# Side-chain changes in a nanobody against a PaaI family thioesterase

Target, a bacterial PaaI family thioesterase: MEELDSRYERIIRLRSDPSTFYALLGMRVEKLEEGRSCMALPVEKKHLNAGGVVHGGALASLADAAIAAALATLMDLQRESMITVEMKINYLAPVREGLVRAEGEVIQKGKSIAVGEACLYDAGGKMVAKATATFMIRQRA

Starting nanobody: QVQLVESGGGLVQAEGSLRLSCLVSGDVDFSVAIGWYRQAPGKQREFVARIDSRGRAKYADSVRGRFTISKDNSKKTLYLQMGSLQPEDTAVYYCRLFFGQFYWGQGTQVTVSS

Backbone model:
């Protein structure tokens, strides 16, 4: 409990480093609380596929990041790490511009395995994708 | 631009009560987690209480049972009802929220005299 400020600060700091994949895509943390997150992606031309809609890979990356951020709020990041084992995503509607928000939530967390989900919304609040993912939690050496 | 303004601090005798308020303004949905922190002279800032987007409250052990956190979403205002105050509760009290970045208020002084 008393490490919550430093945990959230660490989650945000690690995802704000300009040399990271988060910065490459322009993903940012918008909200955090225990077991939940919101990640935002302002849509830019670099995110679009040849048909002028946001690439499925960009949406999948945002979904994975949102679930991971939610899970990170429940971990001791100094002693534990996580890796994505599997993710399934369904693309429900196209996005061409504006902002995409991914709301991540941990569904269940054990000692070694966590399951989470993300719902992705466009700027108007329409659900554009839904993902579920399994993470492995490992102890650091 | 998000701004937090605390009020309600003051001087109170031991065993007394105070109610702190934190008015949140700017472009933010007040459905985020928001909380109170305090800093006594010469000490590090410490967690007091937090209320999440679902209305669930958590408290530091030192204030559990004496303080109550609440919020009014329509007024965008966070509250801290402080009861059974002791000299150890003397501190500057700050509210904080995270929305894209951390936002802190300027603080309100609470002084509990013997």

Residues are numbered sequentially along each chain, not by an antibody scheme. Every structure and binding outcome here was computed rather than measured.

The target site combined a helix bearing L4, D5, E9 and I12, a stretch running from V29 to E34, and nearby strand residues R36 and E105. It was rich in acidic side chains. The nanobody's CDR3 lay against the helix and target V29 to K31, while CDR2 faced target E33, E34, R36 and E105.

## Round 1: S31P

S31P, in CDR1, was classified as affinity-enhancing in the prediction. Serine had made no lasting contact, whereas P31 formed a backbone hydrogen bond to target K31. Binder D29 gained one too, although it now sat near the like-charged target E30, and binder V32 stopped touching target K31. Proline restricts the backbone and may have settled the loop in a useful shape. This variant became the current lead.

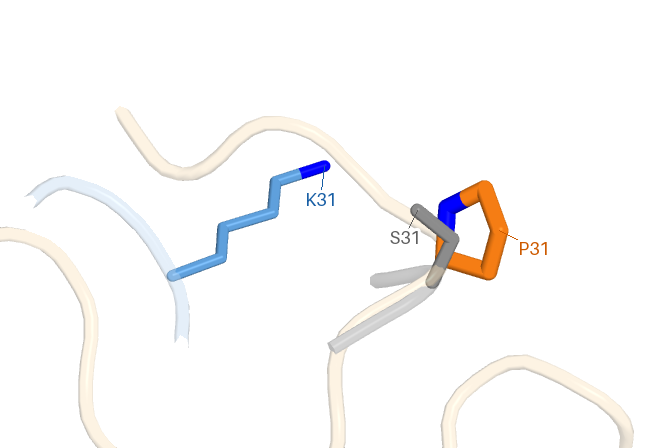
S31P beside target K31, with the old side chain in gray, the new one in orange and the target in blue. Each close-up shows one of several predicted models, with close polar atoms joined by dashes; some don't hold up in repeat predictions, and the text doesn't count them.

## Round 2: R54H and G100H

The R54H/G100H variant was compared with the current lead, and its predicted binding was judged far worse. It could not be placed reliably on the target. In CDR2, R54 had rested against target R36 and formed a salt bridge with target E105, a role ill suited to the shorter, mostly neutral histidine. In CDR3, G100 had hydrogen-bonded to target E30, backbone to backbone. Either change could have been responsible, and neither was kept.

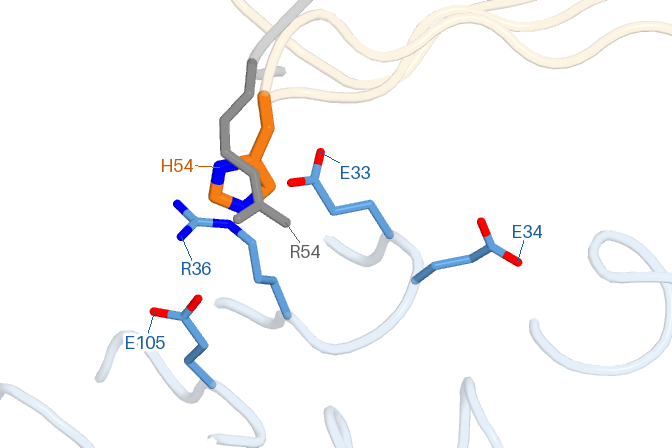
R54H laid onto the earlier pose, near target E33, E34, R36 and E105.

## Round 3: K58A and F99V

K58A with F99V was expected to weaken the complex greatly, and both were dropped. K58, in CDR2, had paired with target E34, and F99, in CDR3, had lain against target E30 and K31. The variant lacked both the charge and the broad ring, which may together explain why no dependable pose emerged.

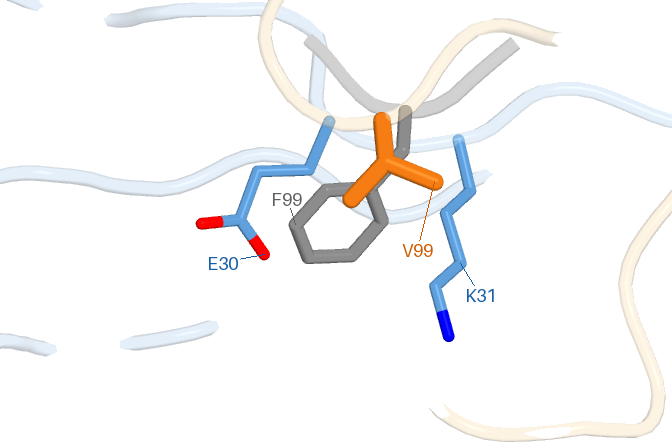
F99V beside target E30 and K31.

## Round 4: A33R, D52R and F102K

A33R, D52R and F102K were jointly classified as strongly affinity-reducing in the model, and were discarded. Binder A33 had only grazed target L32 and E33, binder D52 had pressed against the like-charged target E33, and binder F102 had covered target E9 and I12. Positive charges might seem to suit an acidic site, but three long side chains may have been hard to accommodate, and the binding geometry became uncertain.

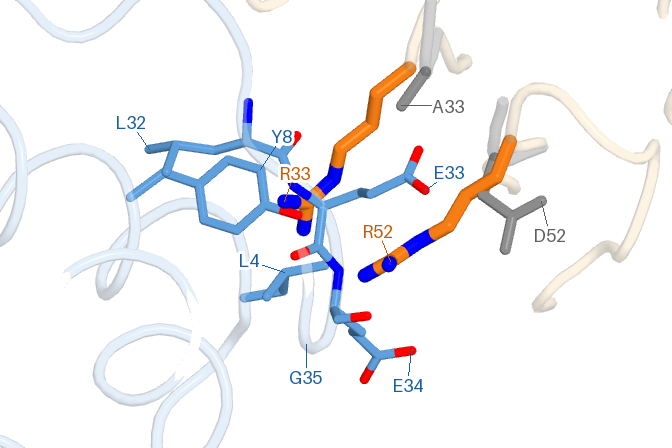
D52R and A33R laid onto the earlier pose, near target L4, Y8 and L32 to G35.

## Round 5: G100F

Against the current lead, G100F was judged a far worse binder in the prediction and was not kept. Glycine's backbone had bonded to that of target E30. Phenylalanine can make the same bond, but needs room and allows fewer loop shapes. Without a trustworthy pose, the contacts could not show what went wrong.

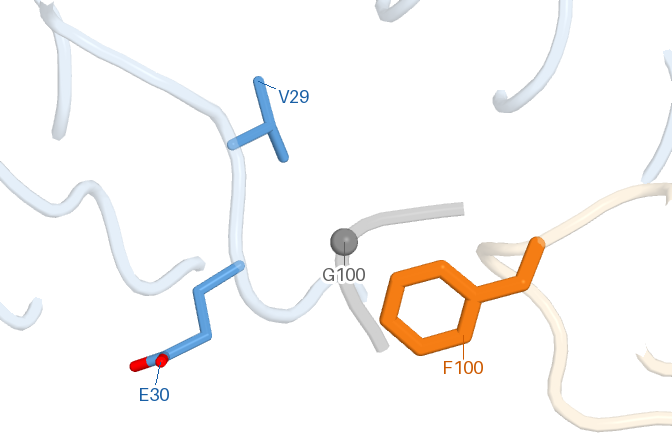
G100F laid onto the earlier pose, near target V29 and E30.

## Round 6: F98L and G100F

F98L with G100F was expected to weaken the complex severely, so the lead stood. In CDR3, F98 had nestled against target I12, V29, E30 and K31, close to the backbone bond made by binder G100. The variant had no credible placement. In this sequence, shrinking residue 98 did not rescue a ring at 100.

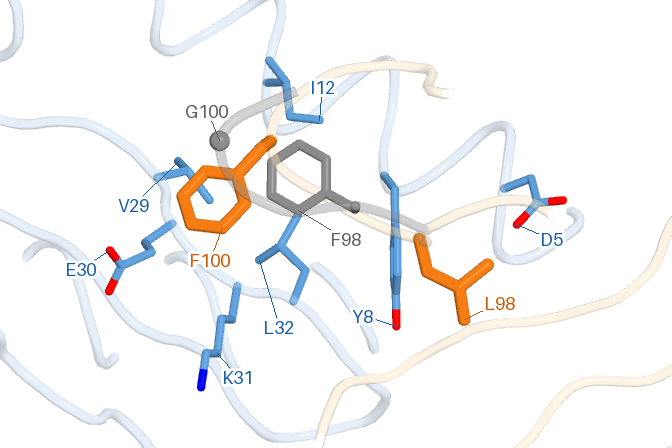
F98L and G100F laid onto the earlier pose, near target D5, Y8, I12 and V29 to L32.

## Round 7: F98A

F98A was classified, computationally, as strongly affinity-reducing and was rejected. The model found no convincing complex. Alanine's methyl group probably could not fill the space that the ring had occupied between target I12 and V29 to K31.

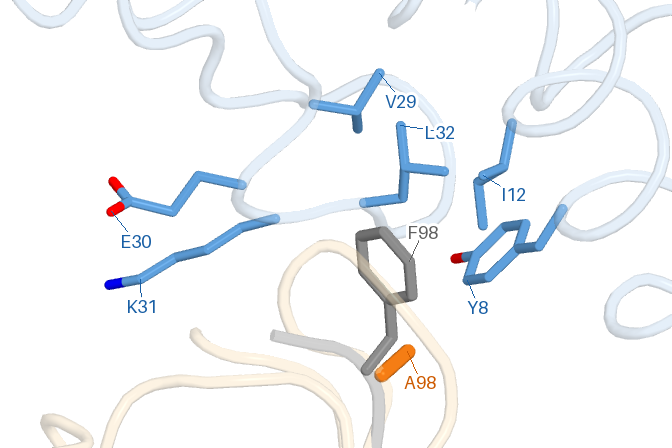
F98A laid onto the earlier pose, near target Y8, I12 and V29 to L32.

## Round 8: D52S and R96E

The D52S/R96E variant had far worse predicted binding than the current lead and was set aside without a reliable pose. D52S removed a negative charge beside target E33. R96E, in CDR3, replaced the salt-bridge partner of target D5 with another acid. Repulsion there was the likelier cause, although the changes were not separated.

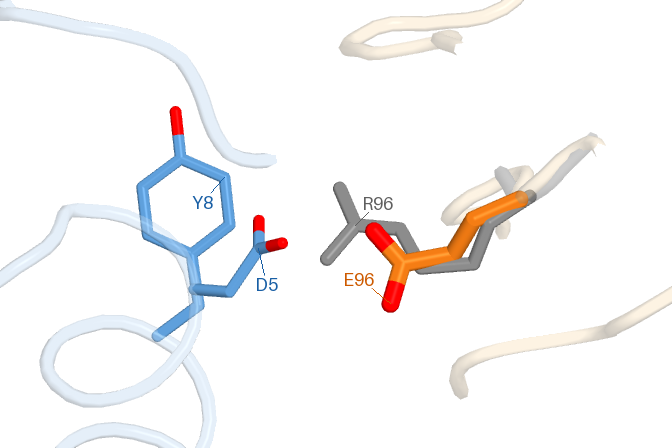
R96E laid onto the earlier pose, near target D5 and Y8.

## Round 9: F98P

F98P was expected to weaken the complex sharply and was dropped. No pose could be trusted. Proline has little reach toward target I12 and V29, where the ring had rested, and its rigid backbone may also have distorted CDR3.

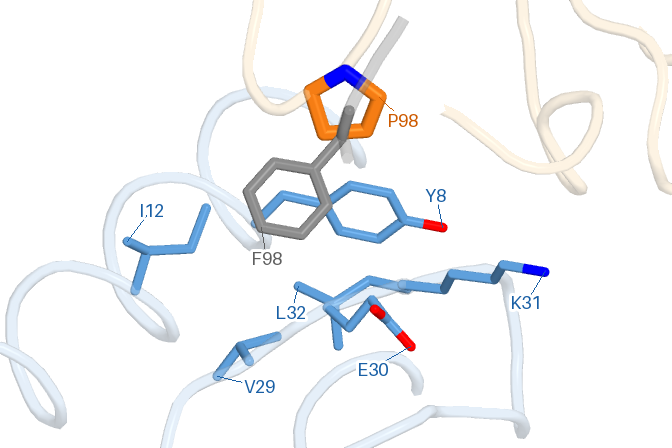
F98P laid onto the earlier pose, near target Y8, I12 and V29 to L32.

## Round 10: F102N

The predicted classification of F102N was strongly affinity-reducing, and the lead stayed unchanged. F102 had lain against target E9 and I12 on the helix. Small, polar asparagine probably could not replace that nonpolar cover, and the nanobody's position became uncertain.

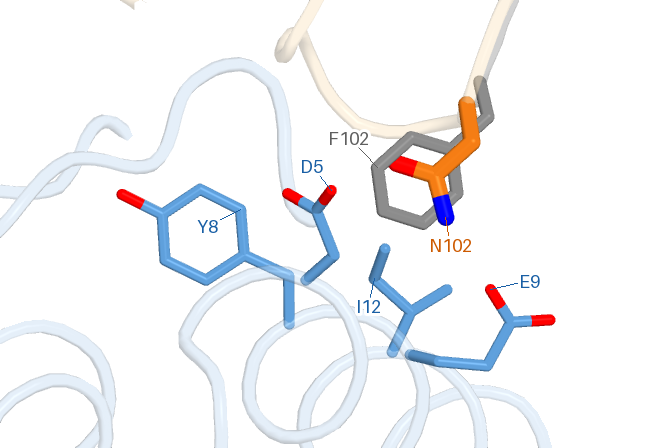
F102N laid onto the earlier pose, near target D5, Y8, E9 and I12.

## Round 11: D52N, R96K and F99Y

The variant carrying D52N, R96K and F99Y was judged to bind better in the model and became the current lead. N52 only brushed target E33, without the former charge repulsion. K96 kept the salt bridge to target D5 and also packed against it. Y99 retained the ring's contacts with target E30 and K31 and added a hydrogen bond to E30.

Elsewhere, binder D29 and R50 gained salt bridges to target K31 and E34, respectively, and binder S53 hydrogen-bonded to target R36. All three changes were chemically plausible, but none could be credited alone.

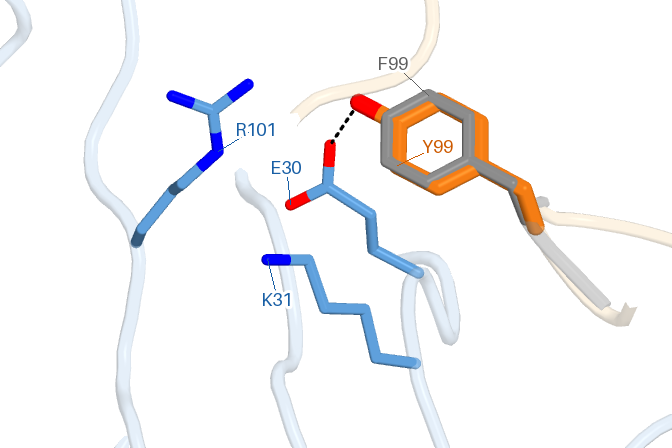
F99Y beside target E30, K31 and R101.

## Round 12: Y99H

Y99H was expected to weaken the complex greatly and was not adopted. Tyrosine had lain along target E30 and K31 and hydrogen-bonded to E30, whereas the histidine variant gave no dependable pose. Phenylalanine had served here without that bond, so the smaller, more polar ring was the likelier problem.

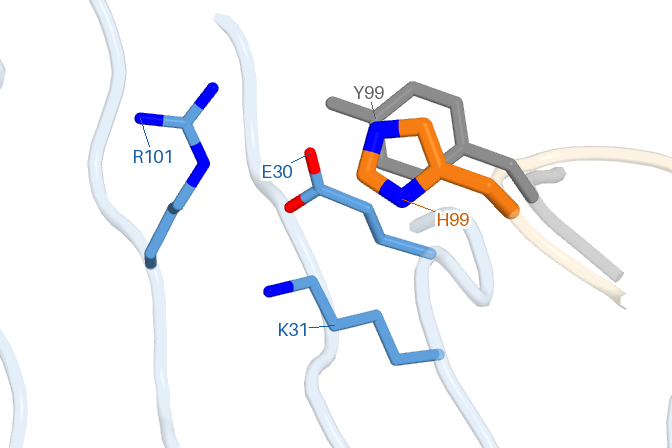
Y99H beside target E30, K31 and R101.

## Round 13: A33L

A33L, in CDR1, was classified as roughly affinity-neutral in the prediction. Leucine kept alanine's contact with target E33 and reached target Y8, but binder F102 lost its own contact with Y8. One contact apparently replaced another, and the lead retained alanine.

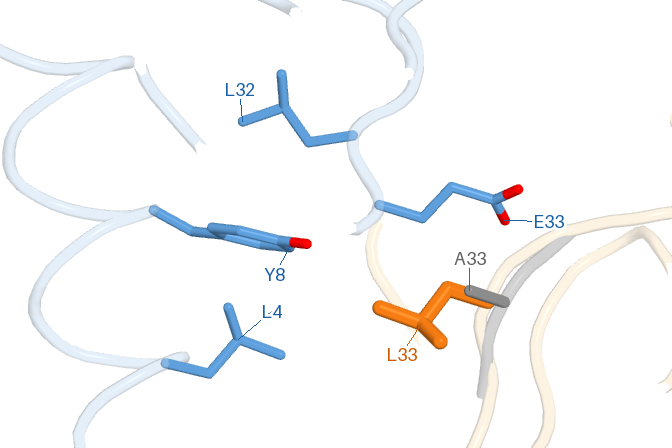
A33L beside target L4, Y8, L32 and E33.

## Round 14: F98L and G100F

Compared with the current lead, the F98L/G100F variant was predicted to bind better, and it took over as lead. F98 had touched target I12 and V29 to L32, while L98 settled against target Y8, I12 and L32. F100 preserved the backbone bond to target E30 and spread over target R28, V29, E30 and A40. Binder R50 lost its contacts with target L4 and E34.

The same pair had fared badly in round 6, before D52N, R96K and F99Y were present. Those changes may have anchored the nanobody well enough for CDR3 to repack. A substitution's effect can depend on the sequence around it.

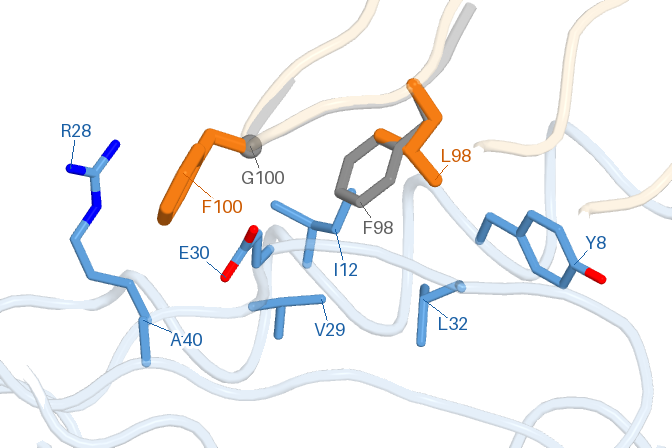
F98L and G100F beside target Y8, I12, R28, V29, E30, L32 and A40.

## Round 15: D29H and R50K

D29H with R50K was expected to strengthen the complex, and both were kept. In CDR1, H29 preserved the backbone bond to target K31 and the contact with target R101. It gave up aspartate's salt bridge to K31 but escaped the repulsion from target E30. In CDR2, R50 had scarcely reached target L4, whereas K50 formed a salt bridge with target E34.

Binder A33 regained contact with target E33, and binder Y99 lost its hydrogen bond to target E30. Better charge matching may explain the gain, though neither change was tested alone.

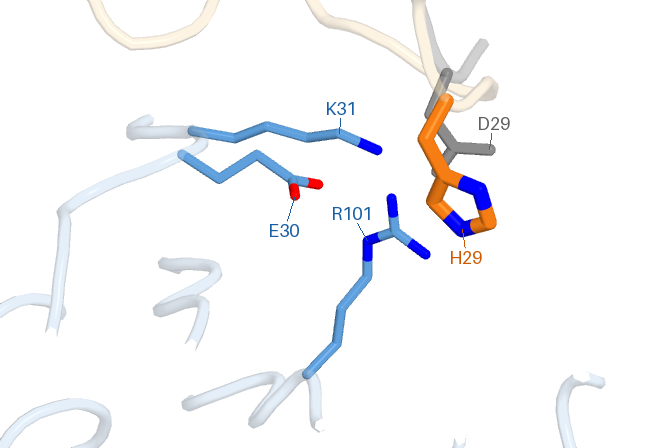
D29H beside target E30, K31 and R101.

## The resulting design

The best design carried D29H, S31P, R50K, D52N, R96K, F98L, F99Y and G100F. Its predicted binding was far better than that of the start, and its interface was modelled with confidence.

Final sequence: QVQLVESGGGLVQAEGSLRLSCLVSGDVHFPVAIGWYRQAPGKQREFVAKINSRGRAKYADSVRGRFTISKDNSKKTLYLQMGSLQPEDTAVYYCKLLYFQFYWGQGTQVTVSS

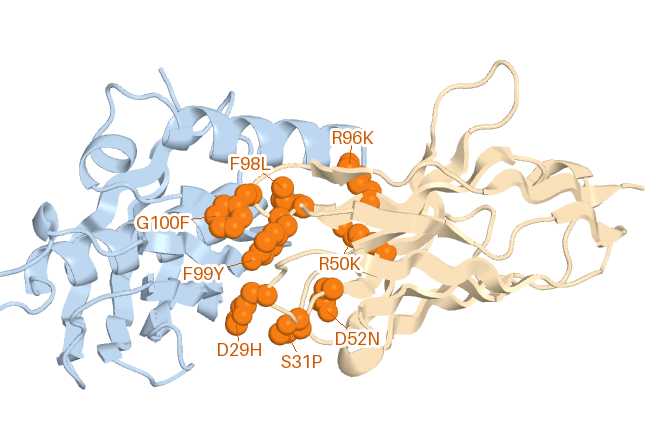
The final complex, with the target in pale blue, the binder in pale orange and the changed side chains as orange spheres.

## What this target wants from a binder

The predictions favored a hydrophobic CDR3 core, with leucine at binder 98 against target Y8, I12 and L32, a large aromatic at 99 along target E30 and K31, and phenylalanine at 102 on the helix. Phenylalanine at 100 extended that core while keeping the backbone bond to target E30, but was favored only alongside L98 and the round 11 changes.

Around the core, the favored design placed positive side chains at binder 96, 50 and 54, facing target D5, E34 and E105, respectively. Binder S53 hydrogen-bonded to target E33 and R36, and proline at binder 31 supported backbone contact with target K31. Non-acidic residues at binder 29 and 52 avoided repulsion from target E30 and E33.

The models disfavored alanine or proline at binder 98, histidine at 99 and asparagine at 102. Variants that put an acid opposite target D5, or added several long positive side chains at once, also fared poorly in the predictions.